Researcher: The target is a Clostridiaceae transcriptional regulator with a Firmicutes-type TetR C-terminal domain: MNQILSNKELHNYENLCLYFAYFREHKKLINNLINSNLTNLLLERCSEFFHSLFSGMVCNKSYPREIEKYVIEYIAGGYYKVLIEWAKNGMKESDNEMAKIIYSLIV

The starting design is an 81-residue minibinder: SKKKMRKKMKKFKKKLKKELEDYIDKNPDIIFKFAEEEDEEEDDDDDSTTSKTKKKLKKKLINAILEFAEIIMQAIIIALE

Backbone model:
């Protein structure tokens, strides 16, 4: 399950595992962000980016336009805060365990 | 499209860079915190005793945060499908 998959295989379990492995590789940077109180600034800018991105790309999704903004905030905010919480606790869960958690919460 | 995403990501990184520069200028102690936590991949450029060294560390810090921001954005895009 360690093979790198194409970008076309969005939401698959192996891609989530690879991203958590990447976050583990950058543990020191993430902890520095937490200790410097930069996580909220970064979250706010990520949220602005996703609203801009998905208002142009998610038109083909089944979500009504008035609900789409809440779905974006739910998934993006949830994913980000789960990542930060994991980092605060020393990244004790494996990359596979974290990928399972995110996958179960989105699906 | 892939081209639209790269253009939007470039605009995002430019805006975030300016905000990080301003935040760090108002909170300069952050540079020292990151320098203490930085890995051993430092350059061998020997201007470490000057204000140029602080400017270099600030640039490294901003670039690391921008790289992280791009990766977390890609991870969330995959989660949103």
């Amino acid at each position: 399950m360690n093979q790198i998959l194409s970008n076309k295989e969005l939401h698959n379990y192996e891609n989530l595992c690879l991203y958590f492995a990447y976050f583990r590789e950058h543990k020191k940077l993430i902890n520095n962000l937490i200790n410097s109180n930069l996580t909220n600034l970064l979250l706010e800018r990520c949220s602005e980016f996703f609203h801009s991105l998905f208002s142009g790309m998610v038109c083909n999704k089944s979500y009504p336009r008035e609900i789409e903004k809440y779905v974006i905030e739910y998934i993006a905010g949830g994913y980000y805060k789960v990542l930060i919480e994991w980092a605060k606790n020393g990244m004790k869960e494996s990359d596979n365990e974290m990928a399972k958690i995110i996958y179960s919460l989105i699906v | 499209s892939k081209k639209k995403m790269r253009k939007k990501m470039k605009k995002f990184k430019k805006k975030l860079k300016k905000e990080l520069e301003d935040y760090i200028d108002k909170n300069p102690d952050i540079i020292f915190k990151f320098a203490e936590e930085e890995d051993e991949e430092e350059d061998d450029d020997d201007d470490s005793t000057t204000s140029k060294t602080k400017k270099k560390l600030k640039k490294k810090l901003i670039n690391a945060i921008l790289e992280f921001a791009e990766i977390i954005m890609q991870a969330i895009i995959i989660a949103l499908e």

What is the site like?

Modeller: It is largely helical and hydrophobic. Binder helix 3 lies against target Tyr19, Phe23, Phe50 and Tyr79. Helix 1 covers target Arg45, Phe49 and Leu53, while helix 2 meets target Leu29, Asn32 and Ser36. All structures and binding changes here are computed, with no confirmation by measurement. Each step is compared with the parent, the best design so far.

Researcher: Is the Y23F variant predicted to be the better binder?

Modeller: No, it is predicted to be comparable, so the parent stays. Without its hydroxyl, this helix 1 residue loses a hydrogen bond to the backbone of target Ser36, but the ring still rests on target Leu38. That bond appears dispensable.

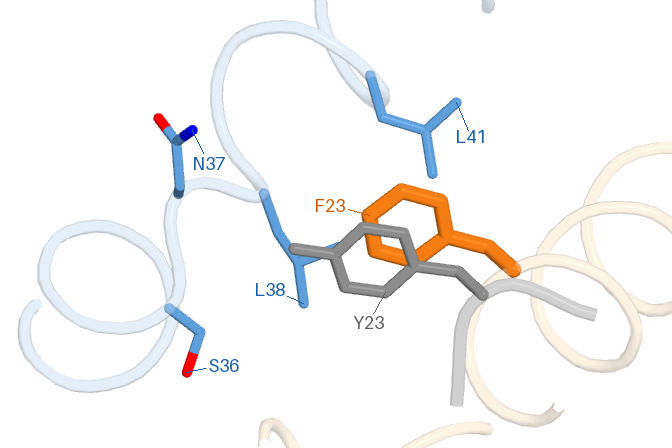
Y23F near target Ser36 and Leu38, with the old side chain gray, the new one orange and target residues blue. Each close-up shows one of several predicted models, with close polar atoms joined by dashes; the text counts only contacts that most of the models share.

Researcher: What would you expect I30M/A64W to do to binding?

Modeller: Probably nothing, and neither is kept. Binder residue 30 shifts from target Ser36 to Leu38. On helix 3, where alanine only grazes target Leu29, tryptophan meets target His26, Leu29 and Ile30 and hydrogen-bonds to the histidine. The contacts do not explain why this brings no gain.

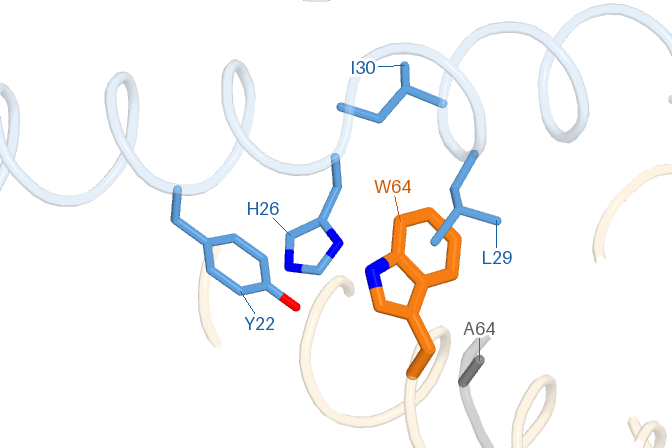
A64W beside target His26, Leu29 and Ile30.

Researcher: Will the target be bound less tightly after A75S?

Modeller: No, more tightly in the prediction, and this becomes the parent. Like alanine, serine on helix 3 fits against target Tyr19 and Tyr79, but it adds a hydrogen bond to the latter. Offering a polar partner with little extra bulk plausibly explains the gain.

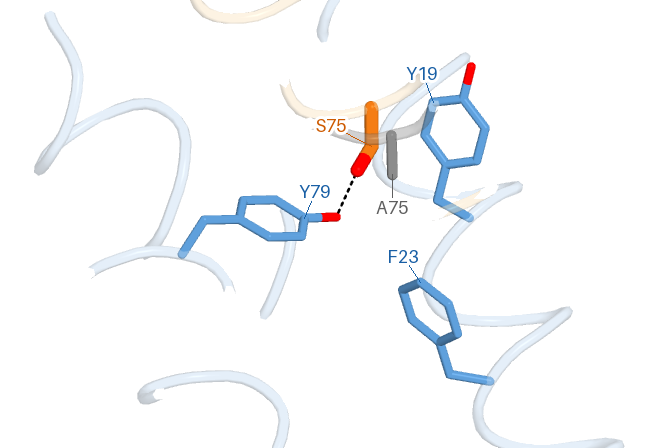
A75S among target Tyr19, Phe23 and Tyr79.

Researcher: Would F34Y/E38L make a stronger or a weaker candidate?

Modeller: Neither; it is modelled as equivalent and set aside. On helix 2, the ring at 34 moves from target Asn32 to Leu29. Binder residue 38 makes no lasting contact as glutamate or leucine, so the added hydrophobic surface seems to go unused.

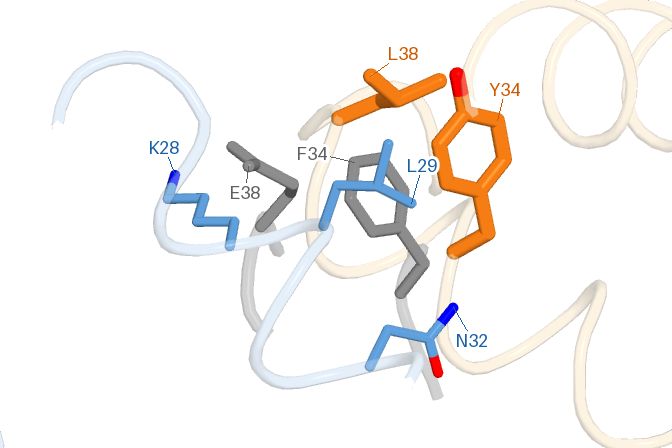
F34Y/E38L with target Lys28, Leu29 and Asn32.

Researcher: Estimate whether F34L/E37Q/E38N improves, impairs or maintains binding.

Modeller: It is predicted to impair binding severely, and is dropped. Binder Leu34 still touches target Asn32, residue 37 moves from target Lys28 to Asn35, and binder Asn38 only brushes the surface. Hydrogen bonds to the target backbone at Asn35 and Ser36 disappear elsewhere. Removing negative charges near target Lys28 may contribute, but no substitution is isolated.

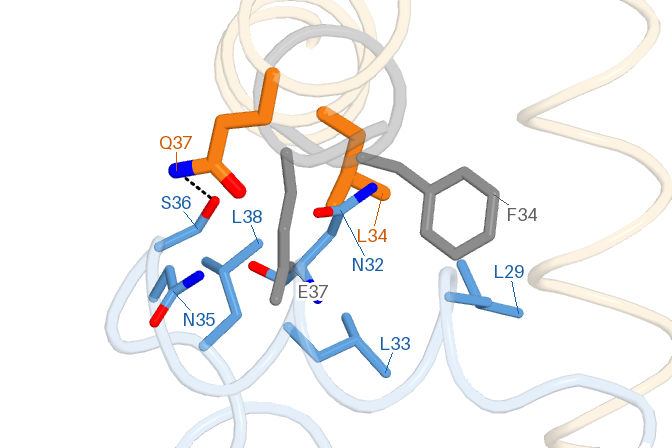
F34L/E37Q near target Asn32 and Asn35, with the old binder overlaid on the new pose.

Researcher: Is Y23M predicted to bind better?

Modeller: No, worse, so binder Tyr23 stays. Methionine touches target Leu38 and Leu41 but loses the bond to target Ser36. Phenylalanine gives up that bond without penalty on the earlier parent, which suggests that the rigid aromatic ring is what matters.

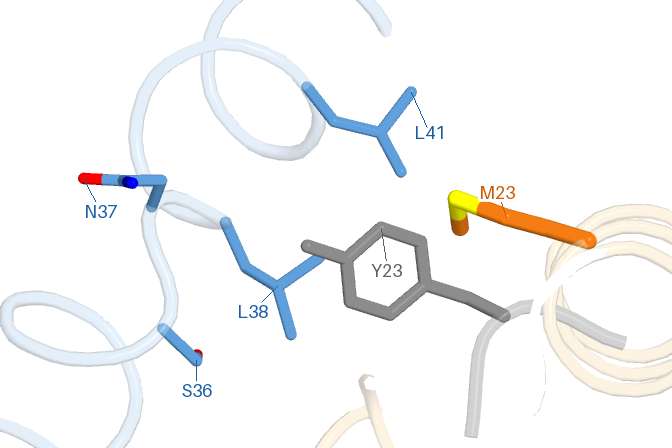
Y23M beside target Ser36, Leu38 and Leu41.

Researcher: What effect, if any, would you expect from A79L/E81Q?

Modeller: I expect stronger binding, and both carry forward. Near the end of helix 3, alanine scarcely reaches target Ile106, whereas leucine nestles among target Leu16, Ile75, Tyr79, Ile102 and Ile106. Binder residue 81 has only glancing contacts either way. Filling the hydrophobic pocket is a plausible reason, though the two substitutions are not separated.

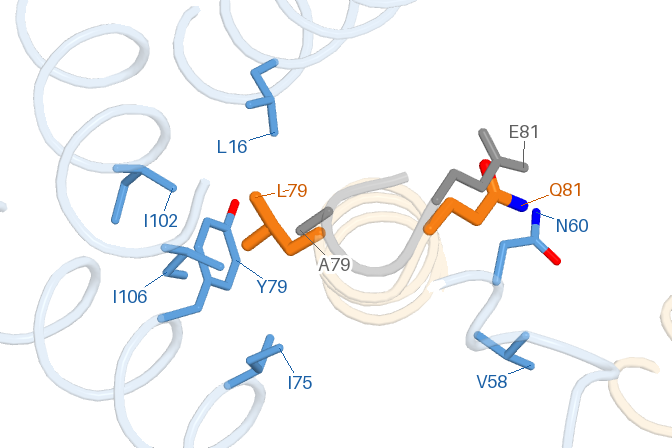
A79L/E81Q with target Leu16, Asn60, Ile75, Tyr79, Ile102 and Ile106.

Researcher: Will K4N loosen the hold on the target?

Modeller: No, the computed hold is about equally tight, and the parent stands. Lysine at the start of helix 1 only skims target Met57, and asparagine has no consistent partner, so little seems to be at stake.

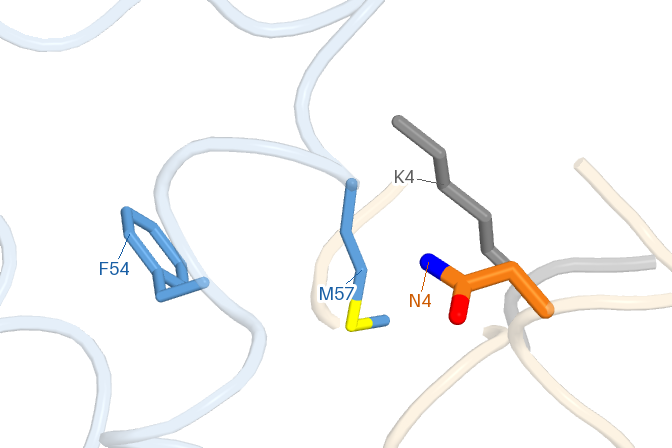
K4N near target Phe54 and Met57.

Researcher: Would Y23M/E37H/E67L/F68I be stronger or weaker?

Modeller: Weaker, by prediction, and it is discarded. On helix 3, binder Phe68 spans target Phe23, Leu29, Ile30, Leu33, Leu42 and Leu83; of these, isoleucine retains only Phe23 and Leu29. Binder residue 37 trades a backbone hydrogen bond with target Lys28 for contact with Asn32 and Asn35, while binder Leu67 stays on target Tyr22. An underfilled pocket may hurt, but Y23M, here swapping target Leu38 for Leu41, is already unfavorable alone.

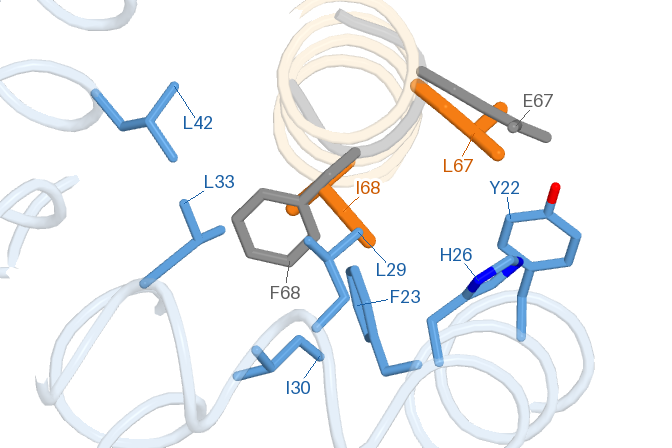
F68I/E67L among target Tyr22, Phe23, Leu29, Ile30, Leu33 and Leu42.

Researcher: Does E19T/F34A improve, impair or maintain binding, in your estimate?

Modeller: It is expected to maintain it, leaving the parent unchanged. Binder residue 19 gives up a salt bridge with target Arg45 and touches Leu41 instead. Binder Ala34 largely lets go of target Leu29, Asn32 and Leu33. Neither old side chain looks essential, though a new hydrogen bond from binder Gln74 to target Tyr19 may compensate.

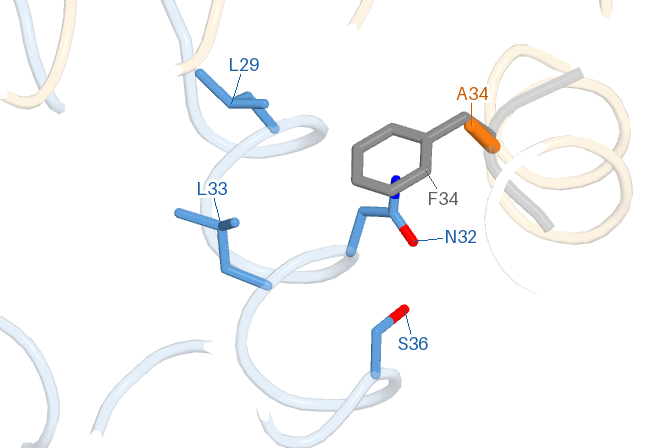
F34A facing target Leu29, Asn32 and Leu33.

Researcher: Is F34Y/D45G/I71M/Q74M predicted to be the better binder?

Modeller: Yes, predicted better, and it becomes the parent. Binder Met71 keeps isoleucine's contacts with target Tyr19, Tyr22 and Phe23, and binder Met74 keeps glutamine's with target Tyr19. Binder Tyr34 touches less than phenylalanine, and loop position 45 remains off the interface. Flexible, nonpolar methionines may fit the aromatic rings better, but the contacts do not settle the cause.

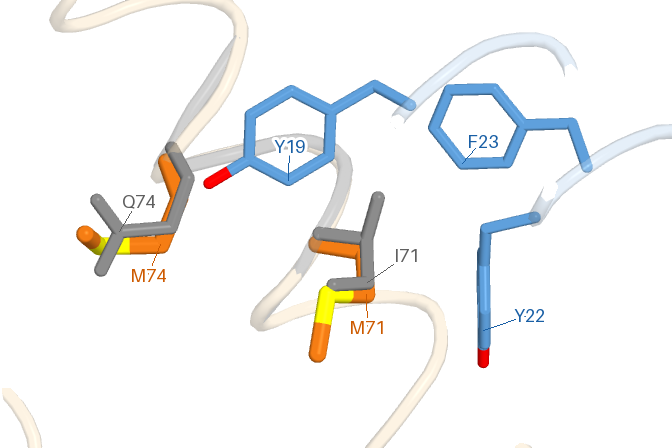
I71M/Q74M against target Tyr19, Tyr22 and Phe23.

Researcher: What would you expect of F12Y/E19V/I65S/S75T?

Modeller: I expect much weaker binding, so none is kept. Binder Thr75 lacks serine's hydrogen bond to target Tyr79, binder Ser65 loses target Leu33, and binder Val19 cannot form the salt bridge with target Arg45. Binder Tyr12 keeps its packing and adds a bond to that arginine's backbone. Threonine's methyl may crowd a tight spot, and serine may suit the target's leucines poorly, but the blame cannot be apportioned.

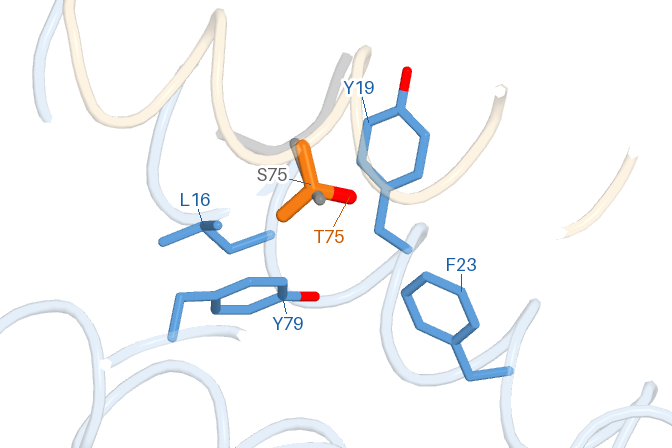
S75T among target Leu16, Tyr19, Phe23 and Tyr79.

Researcher: Will the target be bound less tightly after A64K?

Modeller: No, about as tightly in the model, and alanine stays. Both side chains lean on target Leu29. Since tryptophan is also tolerated here alongside I30M, the position probably lies at a roomy edge.

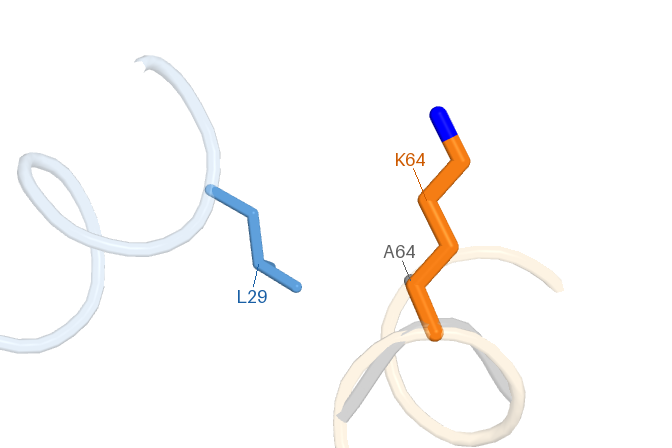
A64K beside target Leu29.

Researcher: Would I30M/I62V/M71V/M74L be a stronger or a weaker candidate?

Modeller: Neither; it is predicted to be equivalent and is not adopted. Binder Val71 and Leu74 meet the same target aromatics as the methionines, suggesting that other nonpolar side chains can serve. Binder Met30 again exchanges target Ser36 for Leu38, and position 62 has no stable contact either way.

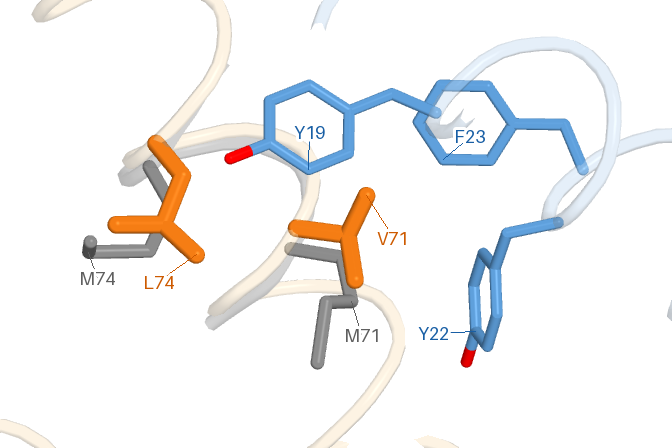
M71V/M74L against target Tyr19, Tyr22 and Phe23.

Researcher: Estimate the effect of L16W/E19D/Y34N/I77V on binding.

Modeller: It is computed to impair binding, so the parent remains. Binder Trp16 adds target Arg45 to the existing Leu42 contact, and binder Asp19 keeps the salt bridge but leaves target Leu41. Binder Asn34 gains a hydrogen bond to target Asn32, while binder Val77 still meets target Phe50. Elsewhere, binder Ile65 loses target Leu42, perhaps crowded by the tryptophan, though the cause is unclear.

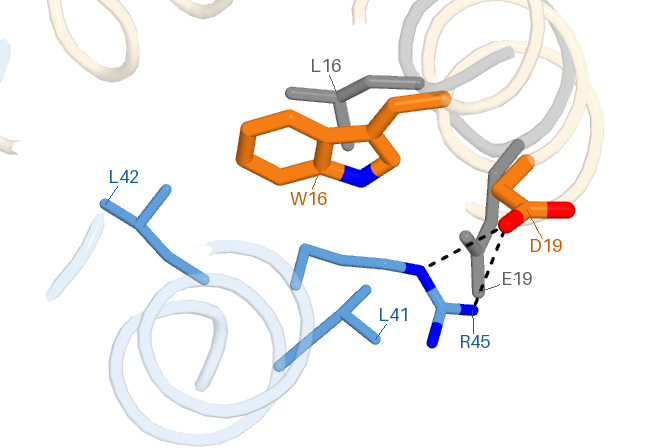
L16W/E19D near target Leu41, Leu42 and Arg45.

Researcher: Is E37L/E67D/I76Y predicted to bind better?

Modeller: Yes, predicted better, and all three are kept. Binder Tyr76 retains isoleucine's contacts with target Phe50, Ala76 and Tyr79, reaches Cys46, and hydrogen-bonds to the backbone of target Ala76. Binder Leu37 moves from target Lys28 to Asn32, and the shorter binder Asp67 nearly leaves target Tyr22. A ring that fills space while satisfying its hydroxyl could explain the gain, but it is not tested alone.

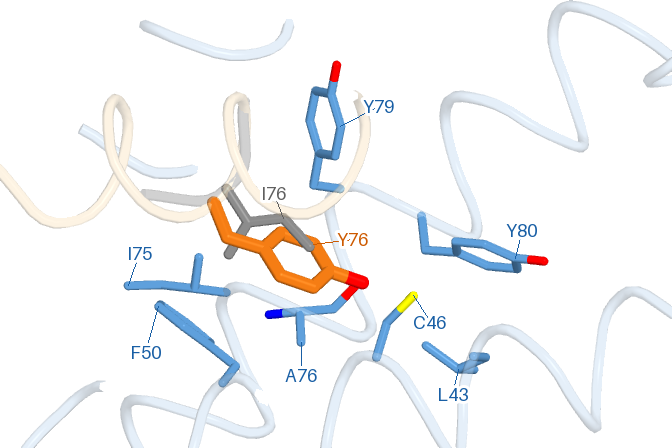
I76Y among target Cys46, Phe50, Ala76 and Tyr79.

Researcher: Which design is best overall?

Modeller: The one carrying F34Y/E37L/D45G/E67D/I71M/Q74M/A75S/I76Y/A79L/E81Q. It is predicted to bind far better than the start, with a confidently modelled interface. Its sequence is: SKKKMRKKMKKFKKKLKKELEDYIDKNPDIIFKYAELEDEEEDDGDDSTTSKTKKKLKKKLINAILDFAEMIMMSYIILLQ

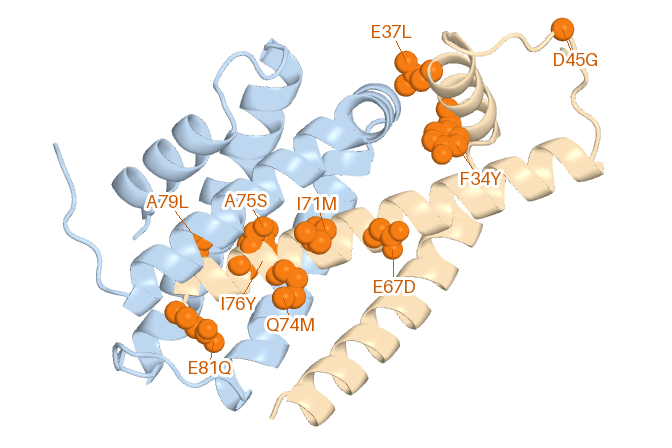
The final complex, with the target pale blue, the binder pale orange and side chains that differ from the start as orange spheres.

Researcher: What does this target want from a binder?

Modeller: The predictions favor a hydrophobic helix 3 with well-placed hydroxyls. The clearest case is a small serine at 75, bonding to target Tyr79. Grouped substitutions also support tyrosine at 76 reaching the target backbone, leucine at 79 in the pocket by target Ile102 and Ile106, and nonpolar residues at 71 and 74 against target Tyr19. Binder Ile65, Phe68, Ile72, Met73 and Leu80 complete that face. On helix 1, binder Phe12 covers target Arg45 and Phe49, and position 23 prefers an aromatic ring.

The predictions disfavor methionine at binder position 23. Less certainly, since these changes come in groups, they argue against shrinking 68, making 65 polar, branching 75, enlarging 16, or placing neutral amides at both 37 and 38. Changes at binder positions 4, 30 and 64 bring no predicted gain, even where they add contact.